The binder covers a mixed surface on a bacterial DUF1828 domain-containing protein: strands bearing hydrophobic and polar side chains, the loops around them, and an adjacent helix. The binder is a 79-residue minibinder whose first helix makes most of the contacts, supported by its second and third.

Target sequence: MICTTIISKVGFECFPIGEGLLRIISPFTYGNDGEHVGAFIQQISDGSYKISDQGDTLLNMEARGITLNQRQLDILRSVLAHEGVELNERGEILKWAREESELEQAISDIIRASILASNGKLSSKSAITMGN

Starting binder: SNQLWDDYRYLERKALKEHKKKYGLTEDQFKELVEEMFNGKLEKEIIEMIRNGIDDISDEDLSKLINDEVEEIVKKILA

Structure prediction before any mutation:
């Protein structure tokens, strides 16, 4: 699993952490404070991949004074599902891929979903207005 | 596998939130703390362990390493 074959978009950075573990840093930021939106790619023992923000989106939101209750988390989970990604019990936004050719789209989906969650620009009126 | 990285990231987020509350960190101070943990000393040590195939550290020992590093950085921010 090599960075240059995984993502080639301008402004994206890719750093190998360990065997089968990559860090992706996008040119997009959470709000206007300059924290970059990113993702991690983990190769799983069955040859599949996990693409995840490793909880960074919800952590960034908390740093901005936004902590979601369970109802708001459930609404967010439903909205993110429409974007093709999951929100798990550890507060991670994630997606699974079966093969390397799916990774660029999966990274894009995680980054887009993370921005959507953090900025409250959802396709419905529900999640962010209920959080504050 | 990369279970060590997953456990590190989870315990790190937990420790960060706990220290924000414990010391009453401002939003700017908390952002500084999170940024200092990014690519910081402990993160580099964890990456080296993963690269060497070390995966038998206990959650207790990992938690202690994380809390010690977070505490050290918080004290520098508040100094």
């Amino acid at each position: 699993m090599i960075c240059t074959t995984i993502i080639s978009k301008v402004g994206f950075e890719c750093f190998p952490i360990g065997e089968g573990l990559l860090r992706i840093i996008s040119p997009f930021t959470y709000g206007n404070d300059g924290e970059h939106v990113g993702a991690f790619i983990q190769q799983i023992s069955d040859g599949s991949y996990k693409i995840s923000d490793q909880g960074d989106t919800l952590l960034n939101m908390e740093a901005r004074g936004i902590t979601l209750n369970q109802r708001q988390l459930d609404i967010l989970r439903s909205v993110l599902a429409h974007e093709g990604v999951e929100l798990n019990e550890r507060g991670e936004i994630l997606k699974w891929a079966r093969e390397e050719s799916e990774l660029e789209q999966a990274i894009s989906d995680i980054i887009r979903a993370s921005i959507l969650a953090s900025n409250g620009k959802l396709s419905s009126k529900s999640a962010i207005t209920m959080g504050n | 596998s990369n279970q060590l990285w997953d456990d590190y990231r989870y315990l790190e987020r937990k420790a960060l939130k706990e220290h924000k509350k414990k010391y009453g960190l401002t939003e700017d101070q908390f952002k500084e703390l999170v940024e200092e943990m990014f690519n910081g000393k402990l993160e580099k040590e964890i990456i080296e362990m993963i690269r060497n195939g070390i995966d038998d550290i206990s959650d207790e020992d990992l938690s202690k390493l994380i809390n010690d590093e977070v505490e050290e950085i918080v004290k520098k921010i508040l100094a």

Every structure and binding outcome here is computed, not measured. Replacements are always in the binder, and each round starts from the running best and is compared with it.

## Round 1

Q: What's the likely effect of R9->W/R51->I?

A: Likely a large loss in binding. In helix 1, R9 lies against target Q54 and forms a salt bridge with target D56, while R51 in helix 3 hydrogen-bonds to the target backbone at P16 and I17. Neither new side chain can supply a positive charge, and the variant cannot be placed reliably. Both are discarded.

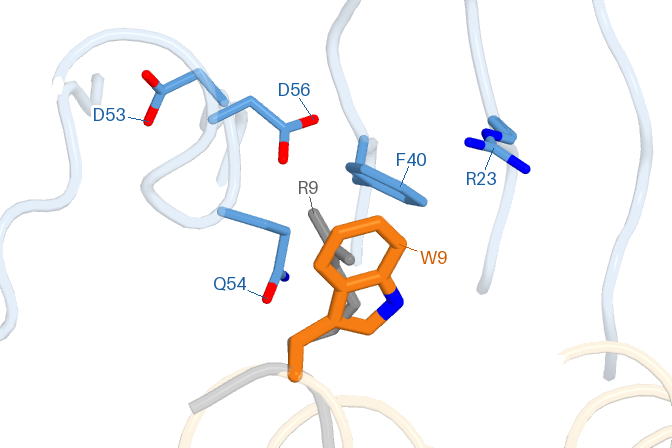
R9->W near target Q54 and D56, with the old side chain gray, the new one orange and target residues blue. Only one of the repeated predictions is pictured each time, with dashes for its possible hydrogen bonds; only those that persist from model to model count as bonds in the text.

## Round 2

Q: Does I47->L improve on the running best?

A: Yes, predicted binding improves, and L47 is kept. Both side chains rest on target I17 from helix 3, so leucine's different branching may simply fit better. Binder W5 loses target I17 and trades its hydrogen bond to target Q54 for packing, so the contacts offer no clear explanation.

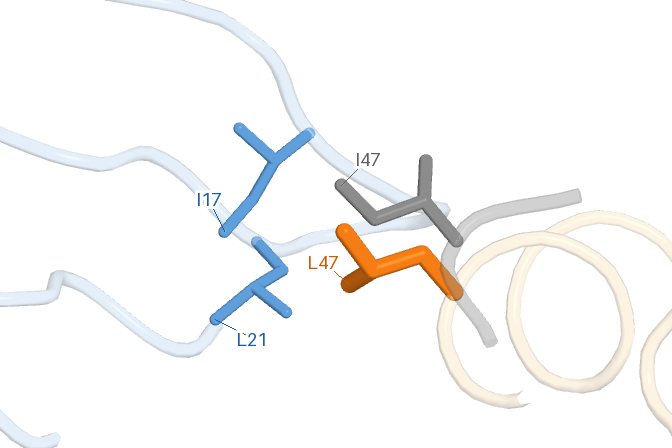
I47->L beside target I17 and L21.

## Round 3

Q: Does R9->K/L47->V help or hurt?

A: It hurts predicted binding and is dropped. Lysine still lies against target Q54 but loses the salt bridge to target D56, suggesting that charge needs arginine's reach or shape here. The smaller valine still touches target I17, though it may share the blame.

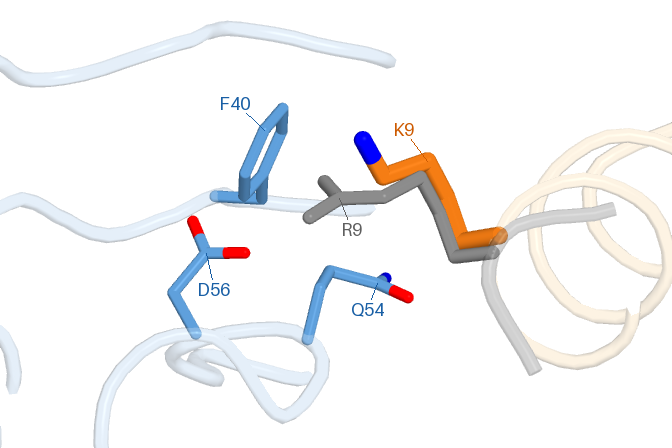
R9->K with target F40, Q54 and D56.

## Round 4

Q: What should we expect from R9->M/F30->K/L47->N?

A: A large predicted loss, with no dependable binding position. Methionine cannot pair with target D56, lysine replaces a helix 2 ring that covers target L59 and A63, and asparagine is a polar partner for target I17. Any could be responsible, and none is kept.

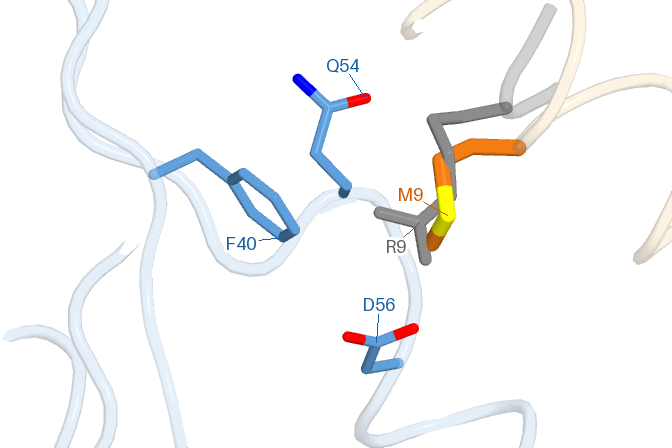
R9->M near target F40, Q54 and D56.

## Round 5

Q: Is binding better with R13->E?

A: No, predicted binding falls sharply, and R13 stays. This helix 1 arginine hydrogen-bonds to the backbone of target Q54 and R90, lies over target G55 and L59, and pairs with target E92. Glutamate cannot donate those bonds and would repel E92, which probably explains why no convincing complex emerges.

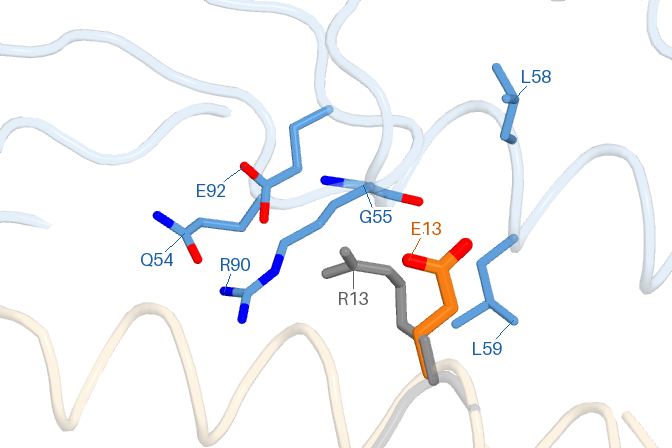
R13->E laid onto the earlier pose, among target Q54, L59, R90 and E92.

## Round 6

Q: Does D6->E/L16->F/E35->R help or hurt?

A: Neither, by prediction, so the running best stands. In helix 1, E6 retains the hydrogen bond to target Q42 and the salt bridge to target K50 but loses the bond to target Q54. F16 settles against target L59, which leucine only grazes. In helix 2, R35 turns a repulsion with the target's own E35 into a salt bridge. Gains and losses may cancel.

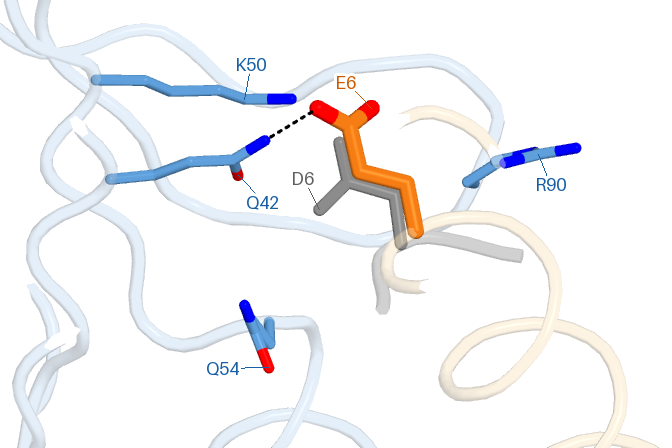
D6->E with target Q42, K50 and Q54.

## Round 7

Q: What's the likely effect of L16->Q/K20->L?

A: Likely a large loss, and the pair is dropped. K20, in helix 1, hydrogen-bonds to the backbone of target E62, which leucine's side chain cannot do. Neither new residue holds a lasting contact, and the binder shifts on the target. Losing the K20 bond is one plausible cause.

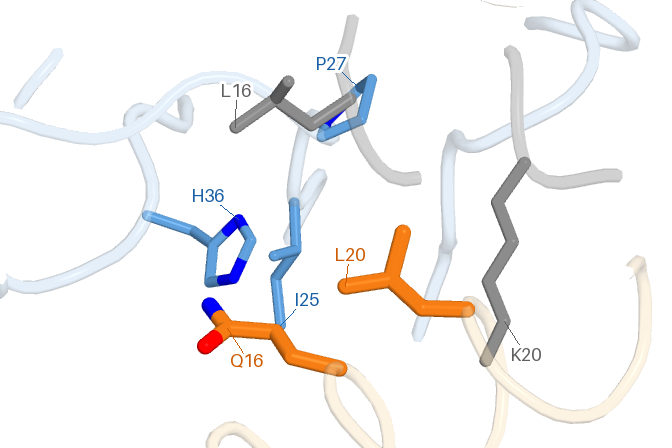
L16->Q/K20->L near target I25, P27 and H36, with the old binder laid onto the new pose.

## Round 8

Q: Does D6->L bind better than the running best?

A: No, predicted binding is far weaker, so D6 stays. Leucine touches target Q42 but gives up the hydrogen bonds to target Q42 and Q54 and the salt bridge to target K50. This polar site appears to want a carboxylate.

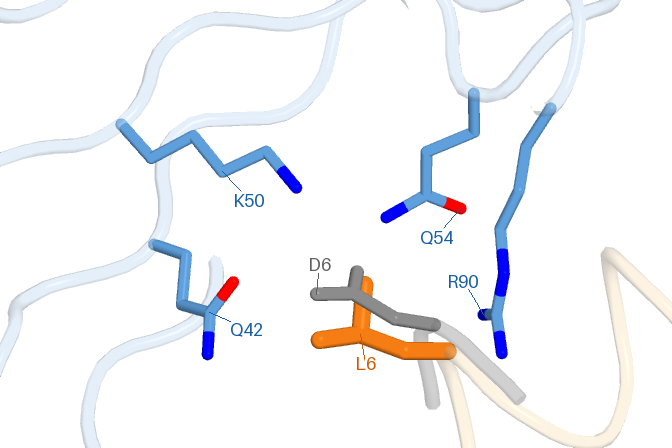
D6->L facing target Q42, K50 and Q54.

## Round 9

Q: Does R9->Y/R13->E/K20->E help or hurt?

A: It hurts badly in the prediction, leaving no trustworthy placement, and is discarded. Three positive side chains disappear from near target D56, E92 and E62, and two become negative. R13->E is already very damaging alone, so we learn little about the other two.

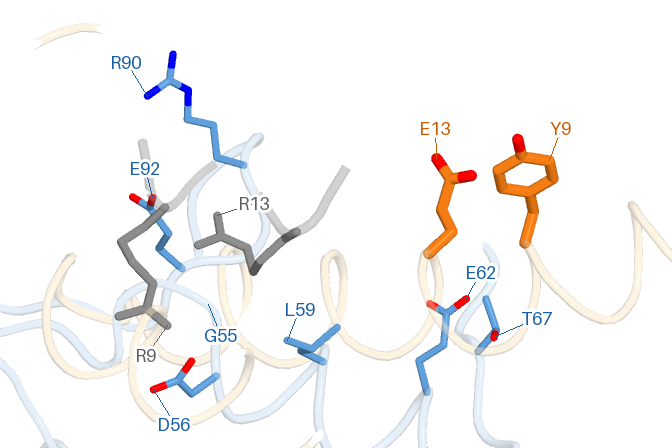
R9->Y and R13->E laid onto the earlier pose, near target D56, R90 and E92.

## Round 10

Q: What is Y10->Q/K17->P likely to do?

A: Likely weaken binding greatly, so neither is kept. Y10 rests on target R90 and K17 on target E62, but the variant finds no reliable position. Proline lacks a backbone NH and may disrupt helix 1, although the missing tyrosine ring could also matter.

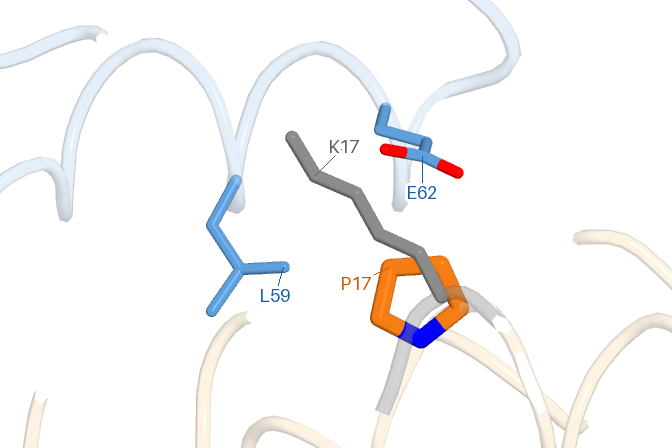
K17->P near target L59 and E62.

## Round 11

Q: Does Y10->A/K20->G improve binding?

A: No, predicted binding declines steeply, and both are dropped. Alanine still touches target R90, with much less surface to offer. Glycine loses the bond to the backbone of target E62 and may also loosen the helix. Their effects cannot be separated.

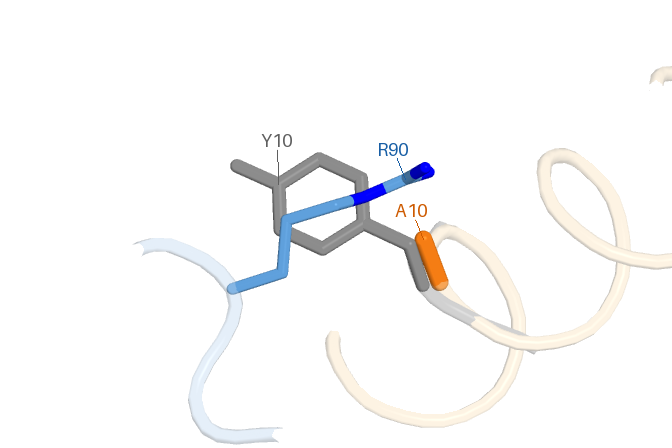
Y10->A beside target R90.

## Round 12

Q: Does N2->L/F38->Y help or hurt?

A: It helps predicted binding, and both carry forward. At the start of helix 1, L2 keeps the backbone hydrogen bond to target Q42 and adds packing against target L21 and Q42. In helix 2, Y38 only brushes target D56, much as phenylalanine does. The contacts point toward leucine, but neither replacement is tested alone.

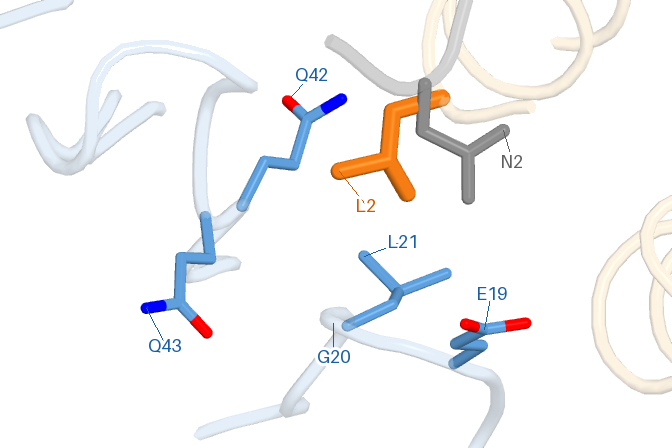
N2->L with target L21 and Q42.

## Round 13

Q: What's the likely effect of D6->S/F30->Y?

A: Likely a large loss, so the running best is unchanged. Short, neutral serine hardly reaches target Q42, K50 or Q54, echoing the lost polar bonds of round 8. Y30 stays against target E62 and A63 but leaves target L59, which may add to the cost.

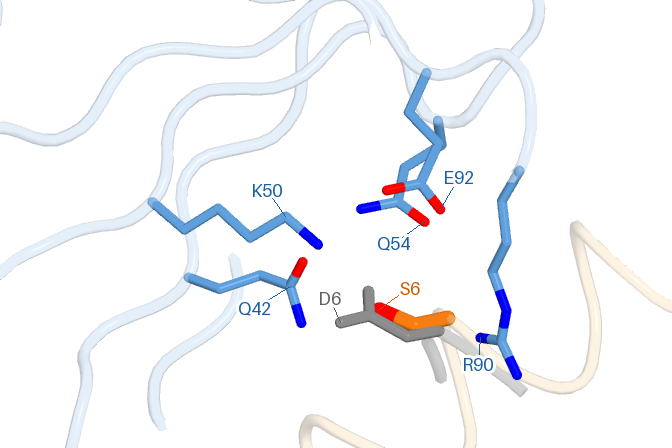
D6->S near target Q42, K50 and Q54.

## Round 14

Q: Is E27->D/R51->L an improvement?

A: No, predicted binding is on a par, and neither is adopted. In helix 2, the shorter D27 gives up glutamate's packing on target R64 and its bond to the backbone of target G65. Position 51 has no persistent contact before or after. Both original side chains look dispensable here.

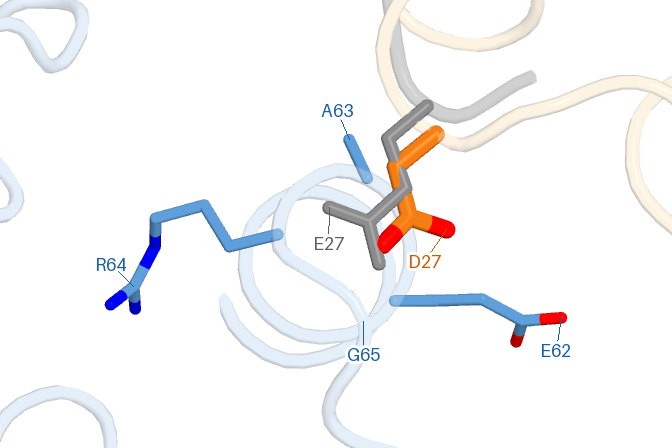
E27->D near target R64 and G65.

## Round 15

Q: Does L2->T/E27->Q help or hurt?

A: Neither, as modelled, so the running best remains. Threonine loses target L21 but still touches and hydrogen-bonds to target Q42. Q27 stays against target R64 and bonds to its backbone instead of that of G65. These look like roughly even trades.

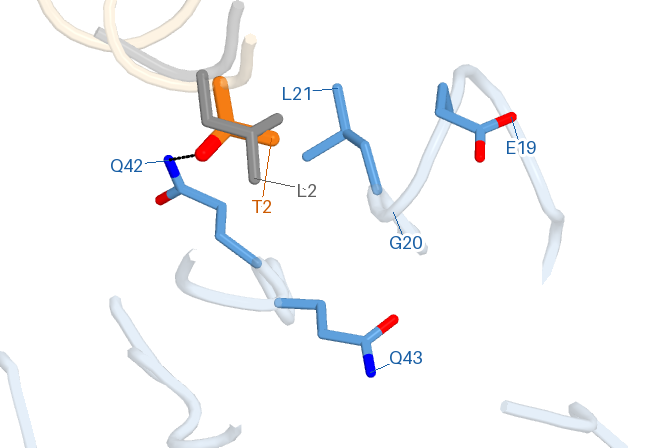
L2->T with target L21 and Q42.

## Round 16

Q: What should we expect from E27->N/K41->P?

A: A likely gain, and both are kept. N27 nestles against target A63 and R64 without the bond to target G65. Position 41, in helix 3, makes no lasting target contact either way. Proline might stiffen the binder there, but the contacts do not explain the gain.

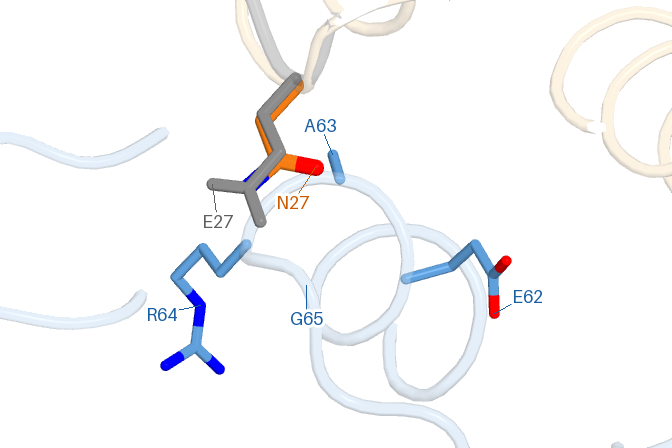
E27->N beside target A63 and R64.

## Round 17

Q: Does R9->H/K17->R/V34->N beat the running best?

A: No, predicted binding is much weaker, and all three are dropped. H9 retains target Q54 but loses target F40 and the D56 salt bridge. In helix 2, N34 puts a polar group against hydrophobic target L59. R17 gains a salt bridge with target E62 and binder R13 gains one with target D56, but R13 also loses its backbone bond to target R90. The new ion pairs apparently cannot compensate.

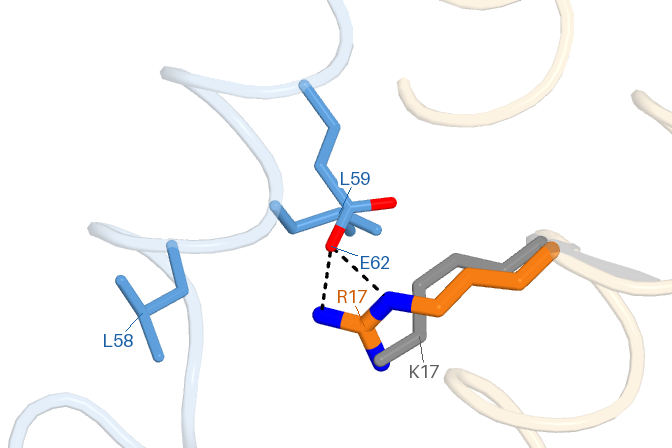
K17->R with target L59 and E62.

## Round 18

Q: Does K17->V/V34->I/M37->V help or hurt?

A: It helps predicted binding, and all three are kept. V17 only skims target E62, where lysine rests against it, and position 37 in helix 2 has no stable target contact. The larger I34 may cover target L59 better than valine. Binder W5 also regains target I17 and its hydrogen bond to target Q54. No single replacement can be credited.

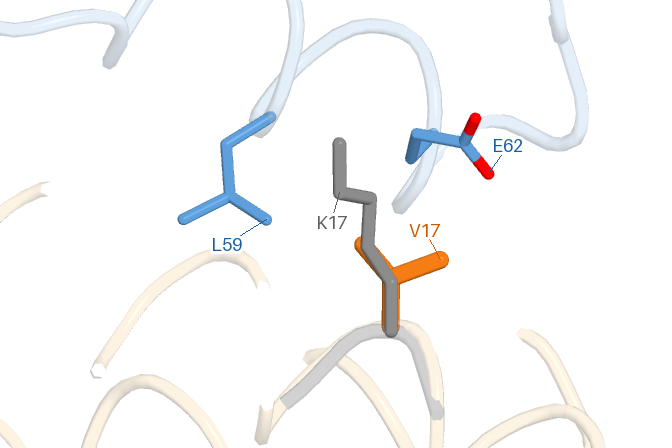
K17->V near target L59 and E62.

## What this target wants

The round 18 design is the best overall and is predicted to bind far better than the start. It carries N2->L/K17->V/E27->N/V34->I/M37->V/F38->Y/K41->P/I47->L.

Final binder: SLQLWDDYRYLERKALVEHKKKYGLTNDQFKELIEEVYNGPLEKEILEMIRNGIDDISDEDLSKLINDEVEEIVKKILA

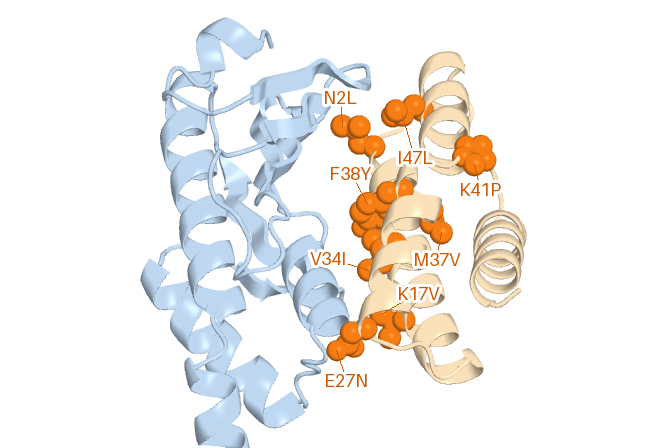
The final complex, with the target pale blue, the binder pale orange and side chains that differ from the start as orange spheres.

The predictions favor a polar core on helix 1: a carboxylate at position 6 for target Q42 and K50, arginine at 9 for target D56, and arginine at 13 for the backbone of target Q54 and R90. They also favor keeping Y10 against target R90 and K20 bonded to the backbone of target E62, though these two, like R9, are only changed alongside other positions.

Around that core, the favored side chains are mostly hydrophobic. Binder L2, the never-varied W5 and L47 cover the patch formed by target I17, L21 and F40, while binder F30 and I34 cover target L59. Binder Y38 adds a hydrogen bond to target D56 in the final model, and positions 2, 27 and 51 appear to tolerate some variety.

The predictions argue against neutralizing position 6, reversing the charge at 13, and putting proline or glycine within helix 1. Polar replacements facing target I17 or L59 also appear only in designs predicted to bind more weakly, and an added salt bridge is no guarantee of a predicted gain.